Nanobody variants against a bacterial LAGLIDADG homing endonuclease domain-containing protein

The surface that the binder covers is made of loops and neighbouring helices, where aromatic and aliphatic side chains lie among a few charged ones. It belongs to a bacterial protein annotated as containing a LAGLIDADG homing endonuclease domain, and the sequence used here may be a single domain of it. The binder is a nanobody (VHH) of 125 residues, with binding loops CDR1, CDR2 and CDR3.

Target sequence: MTLGSFVRKRKYLFWSTKNYDGLSKEAVVEGILNYGDMNDVRELISLLGIQVVAKIFHEQTNRPRINYRPEVKNYFQLYFQKYA

Starting design: QVQLQESGGGLVQAGGSLRLSCTTSGFIGMIPFLSWFRQAPGEEREFVGEIRVMLSLTRYADSVKGRFTISRDNAKNTFYLQMNSLKTEDTAVYYCARGGIVRVGGSFQLEYDPWGQGTQVTVSS

Co-folded model of the target and the binder:
């Protein structure tokens, strides 16, 4: 399964994406962790591996400006601390 | 086709409580998140609160924090907005909306579709 096909199967969440195959891992991780359900998160982890997802999440939340809601950031900091 | 219908609005005295319902029907997919908005006469529509459904994560506008709580039925057809310690400034038409994301300029932003038709809440002094 490619990242593009992963996103195409989730049109209930991704409403207006013109180039599914052009999405980076970083964009998909940001979208799924911020806005996906837990099944979406688990399937993303299955696709990319938990170490890859955790690394991307850490880099995205260790910036001066971050695109994560505070409640989401806190949830996944604890999640990856436990399981990654 | 997802459809949303609010109910439970009415007249209540300040300090009182009211519970609104948002009933979902006619859809096959998941609702990623469900949001409540309100609109008082002559004002712009205002965010009230939101639940990210499968994580049970909630967030609220500052004006309602500690007074309003969003929850859902375990059967997954109904979301609730519990409104406690109501104030006259809470008077508005309340709407629920299903949320999703669109990509704008390299980041994702929230969009809402569909919207319910609204239910009136009136808080008297």
């Amino acid at each position: 399964m490619t990242l593009g096909s992963f996103v195409r199967k989730r049109k209930y969440l991704f409403w207006s994406t013109k180039n599914y195959d052009g999405l980076s891992k970083e964009a998909v991780v940001e979208g799924i962790l911020n806005y996906g359900d837990m099944n979406d998160v688990r399937e993303l982890i299955s696709l990319l591996g938990i170490q890859v997802v955790a690394k991307i999440f850490h880099e995205q939340t260790n910036r001066p400006r971050i695109n994560y809601r505070p409640e989401v950031k806190n949830y996944f900091q604890l999640y990856f601390q436990k399981y990654a | 086709q997802v459809q949303l219908q609010e109910s439970g609005g009415g007249l209540v005295q300040a300090g009182g409580s009211l519970r609104l319902s948002c009933t979902t029907s006619g859809f096959i997919g998941m609702i990623p998140f469900l949001s409540w908005f309100r609109q008082a006469p002559g004002e712009e529509r205002e965010f009230v609160g939101e639940i990210r459904v499968m994580l049970s994560l909630t967030r609220y506008a500052d004006s309602v924090k500690g007074r309003f709580t969003i929850s859902r039925d375990n059967a997954k057809n109904t979301f609730y907005l519990q409104m406690n310690s109501l104030k006259t400034e809470d008077t508005a038409v309340y709407y629920c909306a299903r949320g999703g994301i669109v990509r704008v300029g390299g980041s994702f932003q929230l969009e809402y579709d569909p919207w319910g038709q609204g239910t009136q809440v009136t808080v008297s002094s």

Residues are numbered sequentially along each chain, not by an antibody scheme. Every structure and every effect on binding described here comes from computation, not experiment. Each trial makes its replacements in the best design so far and is compared with it.

Trial 1. The Gly100Asp/Ile101Leu variant's predicted grip on the target is looser than the starting design's. The replacements add a negative charge to CDR3 and shift the branch point of the next side chain. Neither design can be placed reliably on the target, so contacts cannot explain the loss or assign it to one replacement. Both are dropped.

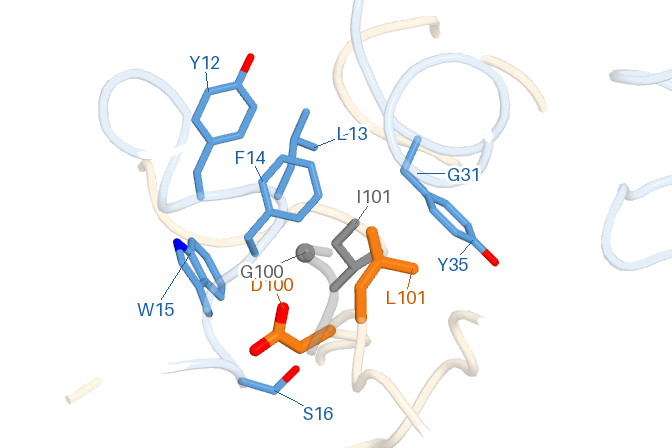
Gly100Asp/Ile101Leu near target Leu13, Phe14, Trp15 and Tyr35, with old side chains in gray, new ones in orange and target residues in blue. Each close-up shows one of several predicted models, with close polar atoms joined by dashes; the text counts only contacts that most of the models share.

Trial 2. Against the starting design, Ile101Val likely ties on predicted binding. Valine keeps this CDR3 position hydrophobic and branched while removing one carbon. The binder's placement remains uncertain, so the tie says little about what the side chain touches. Ile101 stays.

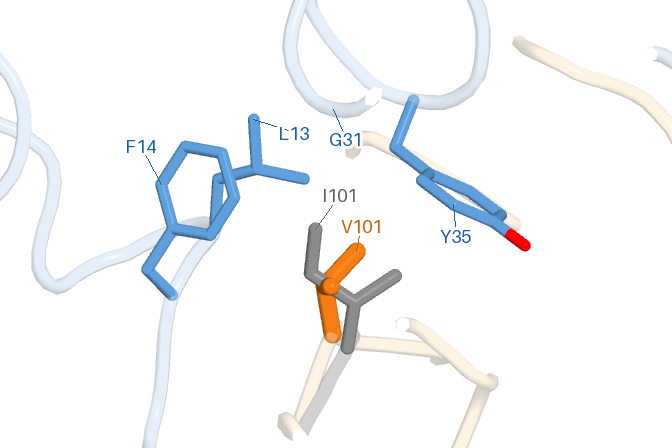
Ile101Val with target Leu13, Phe14, Gly31 and Tyr35.

Trial 3. With Leu57Gln in place, the target is predicted to be engaged about as well as by the starting design. A polar amide takes the place of a hydrophobic side chain in CDR2, but there is again no dependable model of the complex from which to read contacts. The replacement is not kept.

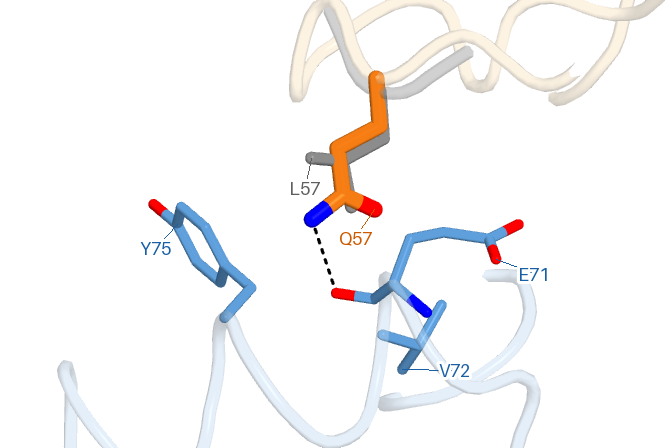
Leu57Gln with target Glu71, Val72 and Tyr75.

Trial 4. The binder bearing Gly100Ser is expected to stick to the target less well than the starting design. Serine adds a small polar side chain and restricts the CDR3 backbone more than glycine does. Either could matter, though with no settled binding orientation the cause stays open. Gly100 remains.

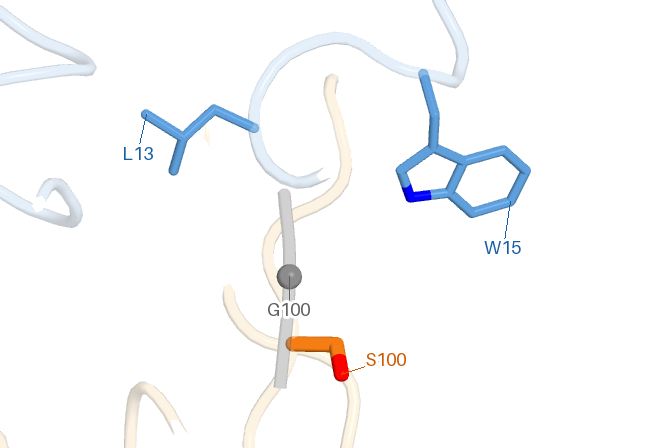
Gly100Ser with target Leu13 and Trp15.

Trial 5. The Val53Lys/Arg103Tyr variant's modelled grip is far tighter than before, and the binder now takes up a well-defined position. In CDR2, Lys53 lies against target Asp37 and forms a salt bridge with it. In CDR3, Tyr103 rests on target Gly22, Leu23 and Ala27 and hydrogen bonds to the target backbone at Gly22 and Ser24. A complementary charge and a ring on a largely nonpolar patch are both plausible gains, but their shares cannot be separated. This variant becomes the best design so far.

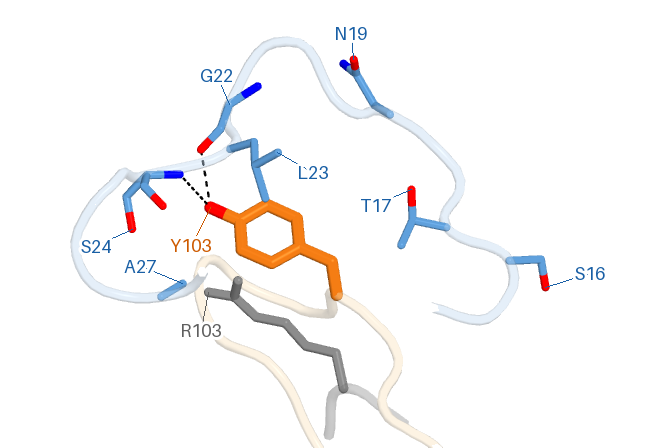
Arg103Tyr with target residues including Gly22, Leu23, Ser24 and Ala27.

Trial 6. Against the best design so far, Leu57Phe likely wins on predicted binding. Leucine at this CDR2 position meets target Glu71, whereas phenylalanine also reaches Val72 and Tyr75 on the same target helix. The broader ring probably helps by covering more of that helix's nonpolar face. Phe57 is carried forward along with Lys53 and Tyr103.

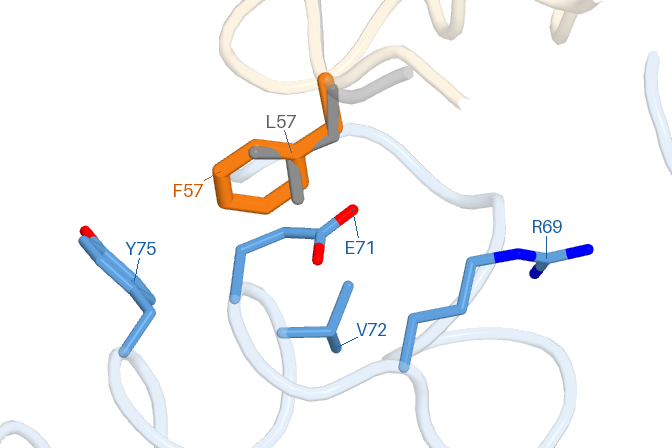
Leu57Phe with target Arg69, Glu71, Val72 and Tyr75.

Trial 7. With Gly100Ala in place, computed binding is far weaker than for the best design so far. The binder's Gly100 only grazes target Leu13 and Trp15, while alanine presses its methyl group against both. More contact need not be favorable: the methyl may crowd a close approach between CDR3 and the target loop, or CDR3 may need a backbone shape that glycine adopts most easily. Glycine is retained.

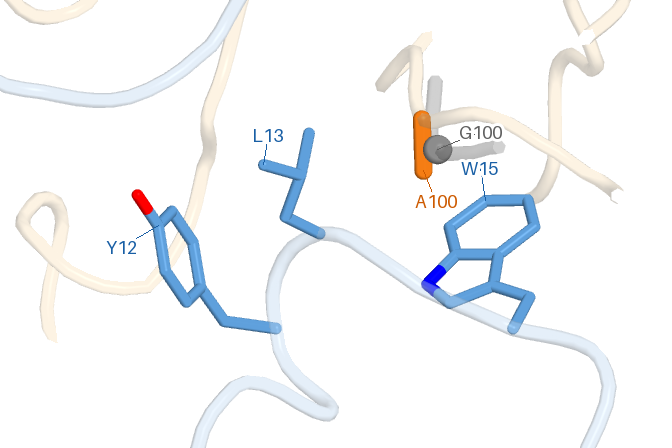
Gly100Ala with target Tyr12, Leu13 and Trp15.

Trial 8. The binder bearing Leu55Trp is predicted to stick about as well as the best design so far. Leu55 in CDR2 leans on target Tyr75, and tryptophan keeps that contact while extending to target Met38. Meanwhile the binder's Met54 loses touch with target Gly36, so gain and loss may cancel. Leu55 stays.

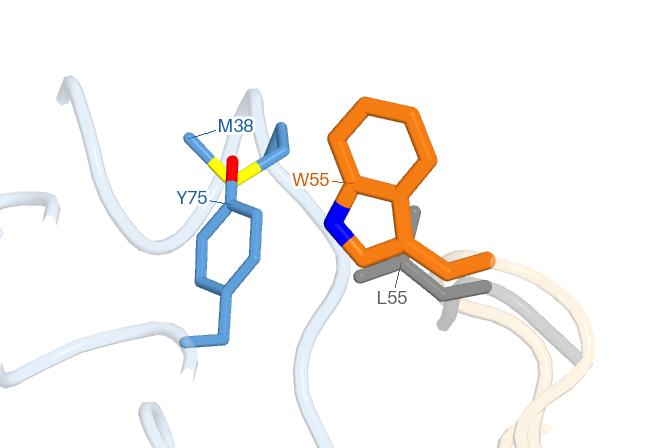
Leu55Trp with target Met38 and Tyr75.

Trial 9. The Phe108Tyr/Glu111Asp variant's predicted hold on the target is looser than before. Phe108 in CDR3 sits among target Phe14, Leu23, Ala27 and Val28, of which tyrosine keeps only Phe14 and Ala27. Binder residue 111 touches target Trp15 as either glutamate or aspartate. A hydroxyl may be unwelcome in the hydrophobic patch, but the shorter acid could also contribute. Neither replacement is kept.

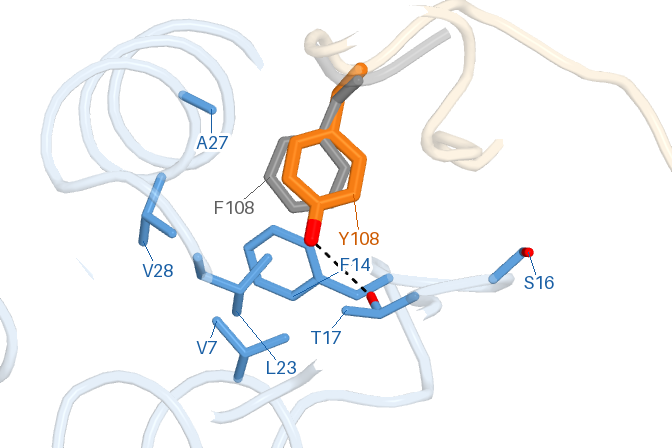
Phe108Tyr with target residues including Phe14, Leu23, Ala27 and Val28.

Trial 10. Gly106Lys likely ties with the best design so far on computed binding. This CDR3 position merely brushes target Ala27 with either residue, suggesting that the lysine points into solvent. Elsewhere, binder Glu50 gains packing and a hydrogen bond with target Tyr35, and binder Tyr103 trades its hydrogen bond to target Gly22 for contact with target Phe14. Binder Phe108 loses target Phe14 and Leu23. These shifts bring no clear net benefit, and Gly106 stays.

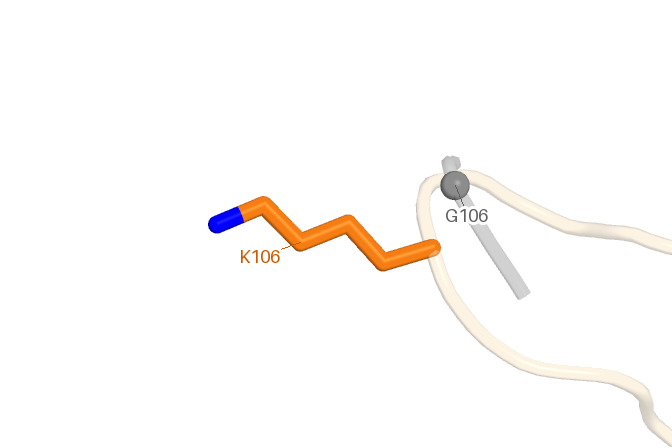
Gly106Lys, with no target residue near enough to be drawn.

Trial 11. With Gly100Asn in place, the target is predicted to be engaged far less well than by the best design so far. Where glycine sits lightly beside target Leu13 and Trp15, the asparagine variant can no longer be positioned with confidence. There are no new contacts to interpret, but the result fits a site with little tolerance for a side chain. The replacement is dropped.

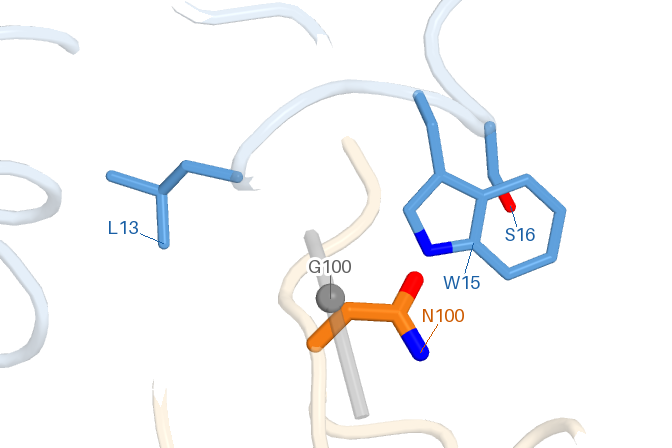
Gly100Asn with target Leu13, Trp15 and Ser16.

Trial 12. The binder bearing Arg52Ser/Lys53Val is expected to stick far more weakly than the best design so far. Arg52 in CDR2 hydrogen bonds to the backbone of target Asn34 and lies against target Tyr35 and Arg69, despite sharing the latter's charge. Serine only skims Asn34 and Arg69. Valine at binder position 53 gives up the salt bridge to target Asp37 and finds no lasting contact. In CDR3, Phe108 gains target Gly31 and Tyr103 loses its hydrogen bond to target Gly22. The lost polar links of CDR2 are a likely cause, though neither replacement is tested alone. Arg52 and Lys53 remain.

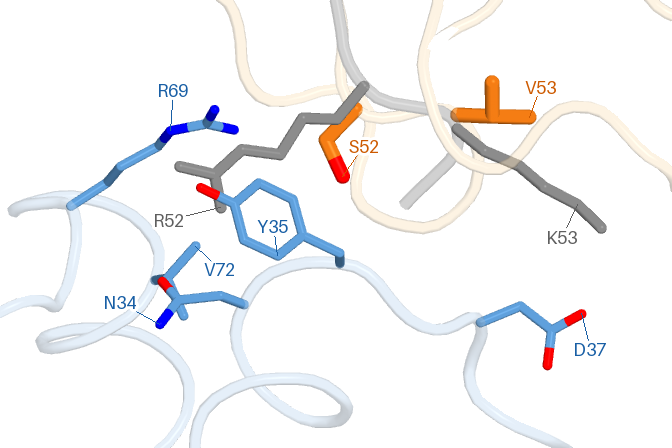
Arg52Ser/Lys53Val with target Asn34, Tyr35, Asp37, Arg69 and Val72.

Trial 13. The Phe33Gly variant's computed grip is far looser than before. Phe33 in CDR1 rests against target Tyr35, and glycine leaves that position with no stable contact. Binder Arg52 picks up some packing against target Asn34, which apparently cannot make up for the missing aromatic pairing. Glycine may also leave the loop less well supported. Phe33 is retained.

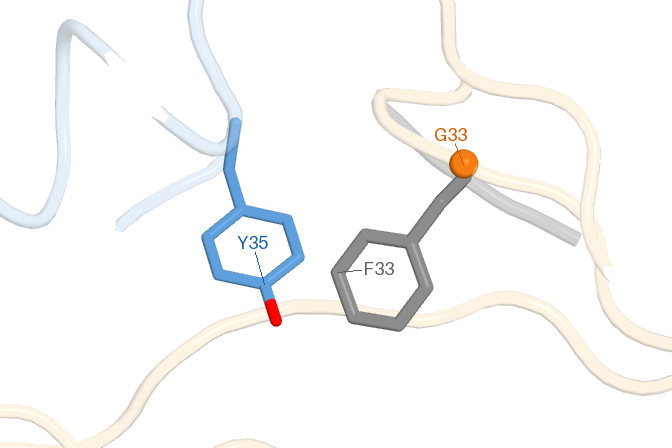
Phe33Gly with target Tyr35.

Trial 14. Against the best design so far, Gly100Phe likely loses on predicted binding by a wide margin. Glycine's faint contact with target Leu13 and Trp15 gives way to a ring lying on Trp15, and the rest of CDR3 shifts. Binder Glu111 loses target Trp15, binder Tyr103 loses its hydrogen bond to target Gly22, and binder Phe108 exchanges target Leu23 for Gly31. Since small, polar and aromatic replacements all fare poorly, the position seems to need glycine's lack of bulk or its backbone freedom. Gly100 stays.

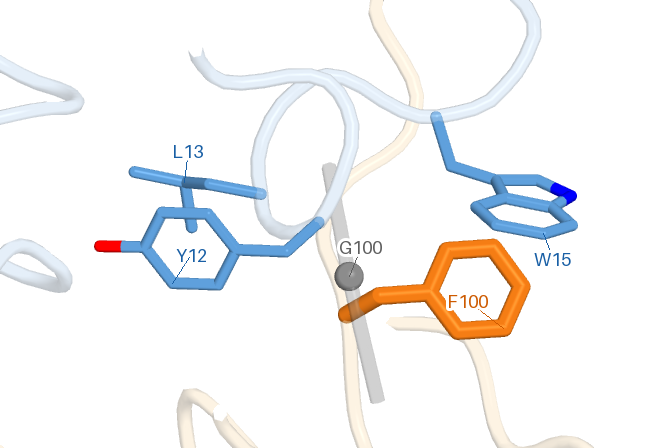
Gly100Phe with target Tyr12, Leu13 and Trp15.

Trial 15. With Leu55Gly/Leu110Lys in place, modelled binding is weaker than for the best design so far. Glycine removes the contact between binder position 55 and target Tyr75. Lysine at CDR3 position 110 still lies on target Tyr35, but brings a charge where leucine is nonpolar. Binder Met54 also loses target Gly36, binder Tyr103 loses its bond to target Gly22, and binder Phe108 moves from target Leu23 to Gly31. Poorer hydrophobic cover at either replaced position could be responsible, and both leucines are kept.

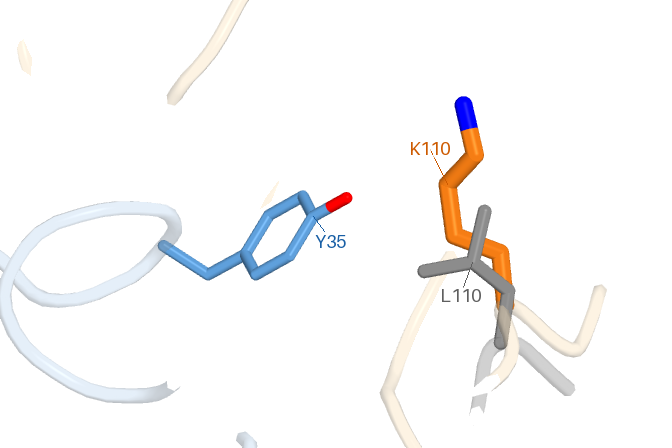
Leu110Lys with target Tyr35.

Trial 16. The binder bearing Gly106Ile is predicted to hold the target about as well as the best design so far. Isoleucine adds only a glancing touch on target Glu30 to the one on Ala27. Binder Glu50 gains packing and a hydrogen bond with target Tyr35, while binder Arg52 settles against target Asn34 and draws its charge away from target Arg69. In exchange, binder Tyr103 loses its bond to target Gly22 and binder Phe108 loses target Phe14. As with lysine, position 106 appears to accept bulk without profiting from it, and glycine remains.

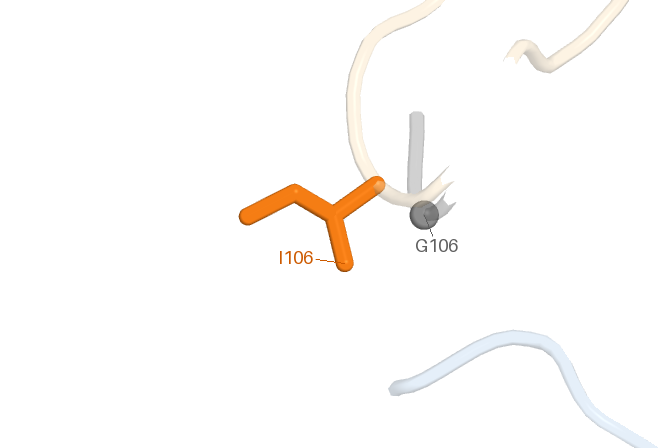
Gly106Ile, with no target residue within drawing distance.

Trial 17. The Pro32Asn variant's predicted grip is looser than before. Pro32 in CDR1 lies against target Tyr12 and Leu13. Asparagine keeps Tyr12, loses Leu13 and hydrogen bonds to the backbone of target Tyr35, while binder Arg52 gains a bond to the backbone of target Gly36. However, binder Met30 parts from target Tyr12 and binder Met54 from target Gly36. The new hydrogen bonds seem not to repay the lost nonpolar packing, and proline's rigidity may count too. Pro32 stays.

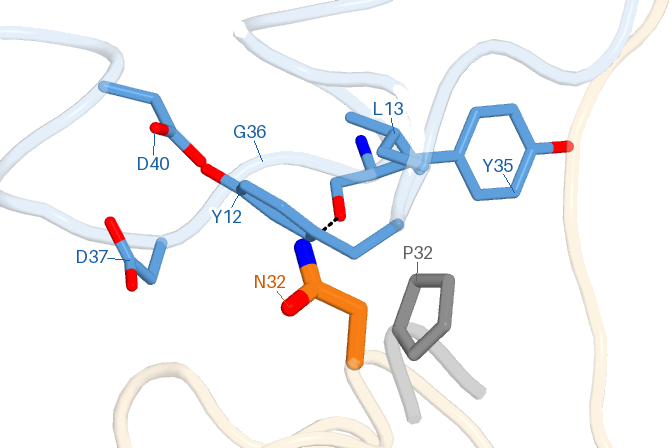
Pro32Asn with target residues including Tyr12, Leu13, Tyr35 and Gly36.

Trial 18. Against the best design so far, Phe108Trp likely wins on computed binding. Tryptophan retains target Phe14, Leu23 and Ala27, gives up Val28, and extends to Glu30 and Gly31. It also hydrogen bonds to the backbone of target Ala27, although binder Tyr103 loses its bond to target Gly22. The indole probably suits this patch because it offers a wide nonpolar face and an NH that finds a partner, whereas tyrosine in trial 9 shows no such bond. Trp108 is kept.

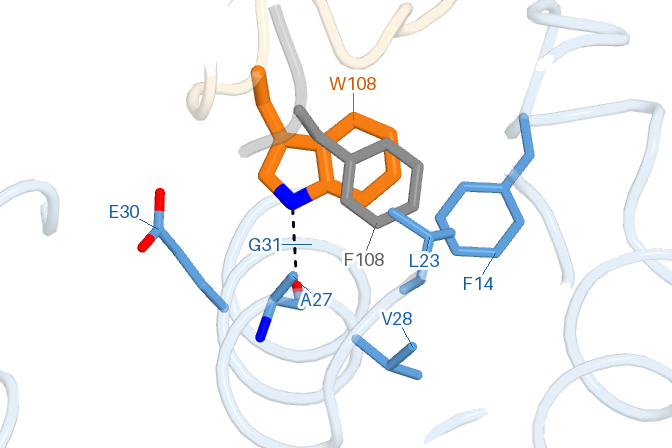
Phe108Trp with target Phe14, Leu23, Ala27, Val28, Glu30 and Gly31.

The best design overall is Val53Lys/Leu57Phe/Arg103Tyr/Phe108Trp. It is predicted to bind far better than the starting design, and its interface is modelled with confidence.

Final sequence: QVQLQESGGGLVQAGGSLRLSCTTSGFIGMIPFLSWFRQAPGEEREFVGEIRKMLSFTRYADSVKGRFTISRDNAKNTFYLQMNSLKTEDTAVYYCARGGIVYVGGSWQLEYDPWGQGTQVTVSS

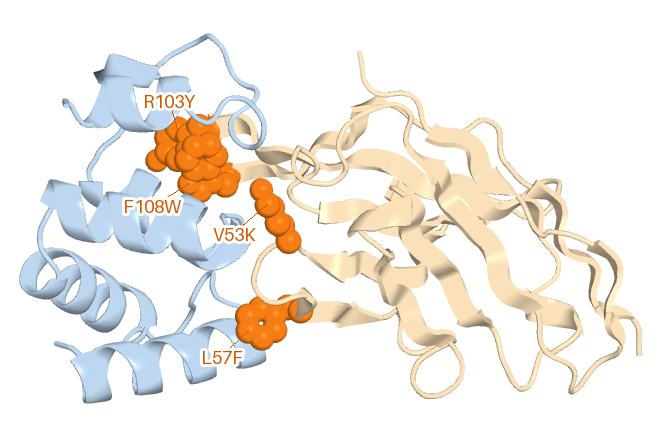
The whole final complex, with the target in pale blue, the binder in pale orange and the side chains that differ from the start as orange spheres.

The predictions favor a binder that covers this target's nonpolar patches with aromatic side chains. The clearest cases are Phe33 on target Tyr35, Phe57 on the target helix at Glu71, Val72 and Tyr75, and Trp108 among target Phe14, Leu23 and Ala27. Proline is preferred to asparagine at binder position 32, beside target Tyr12 and Leu13. Paired replacements also support Tyr103 near target Leu23 and long basic side chains in CDR2, with Arg52 reaching the backbone of target Asn34 and Lys53 pairing with target Asp37. In the final model, binder Ile101 makes backbone hydrogen bonds with target Leu13 and Trp15, and binder Met54 nestles against target Leu33, Met38 and Phe76, though no trial establishes what these contacts are worth.

The predictions weigh against every side chain tried in place of the binder's Gly100, against stripping away its ring at 33, and against trading nonpolar packing for polar groups, even where a hydrogen bond appears. They favor keeping the binder's Leu55 and Leu110, at least as a pair. Extra bulk at binder position 55 or 106 is tolerated but brings no predicted gain.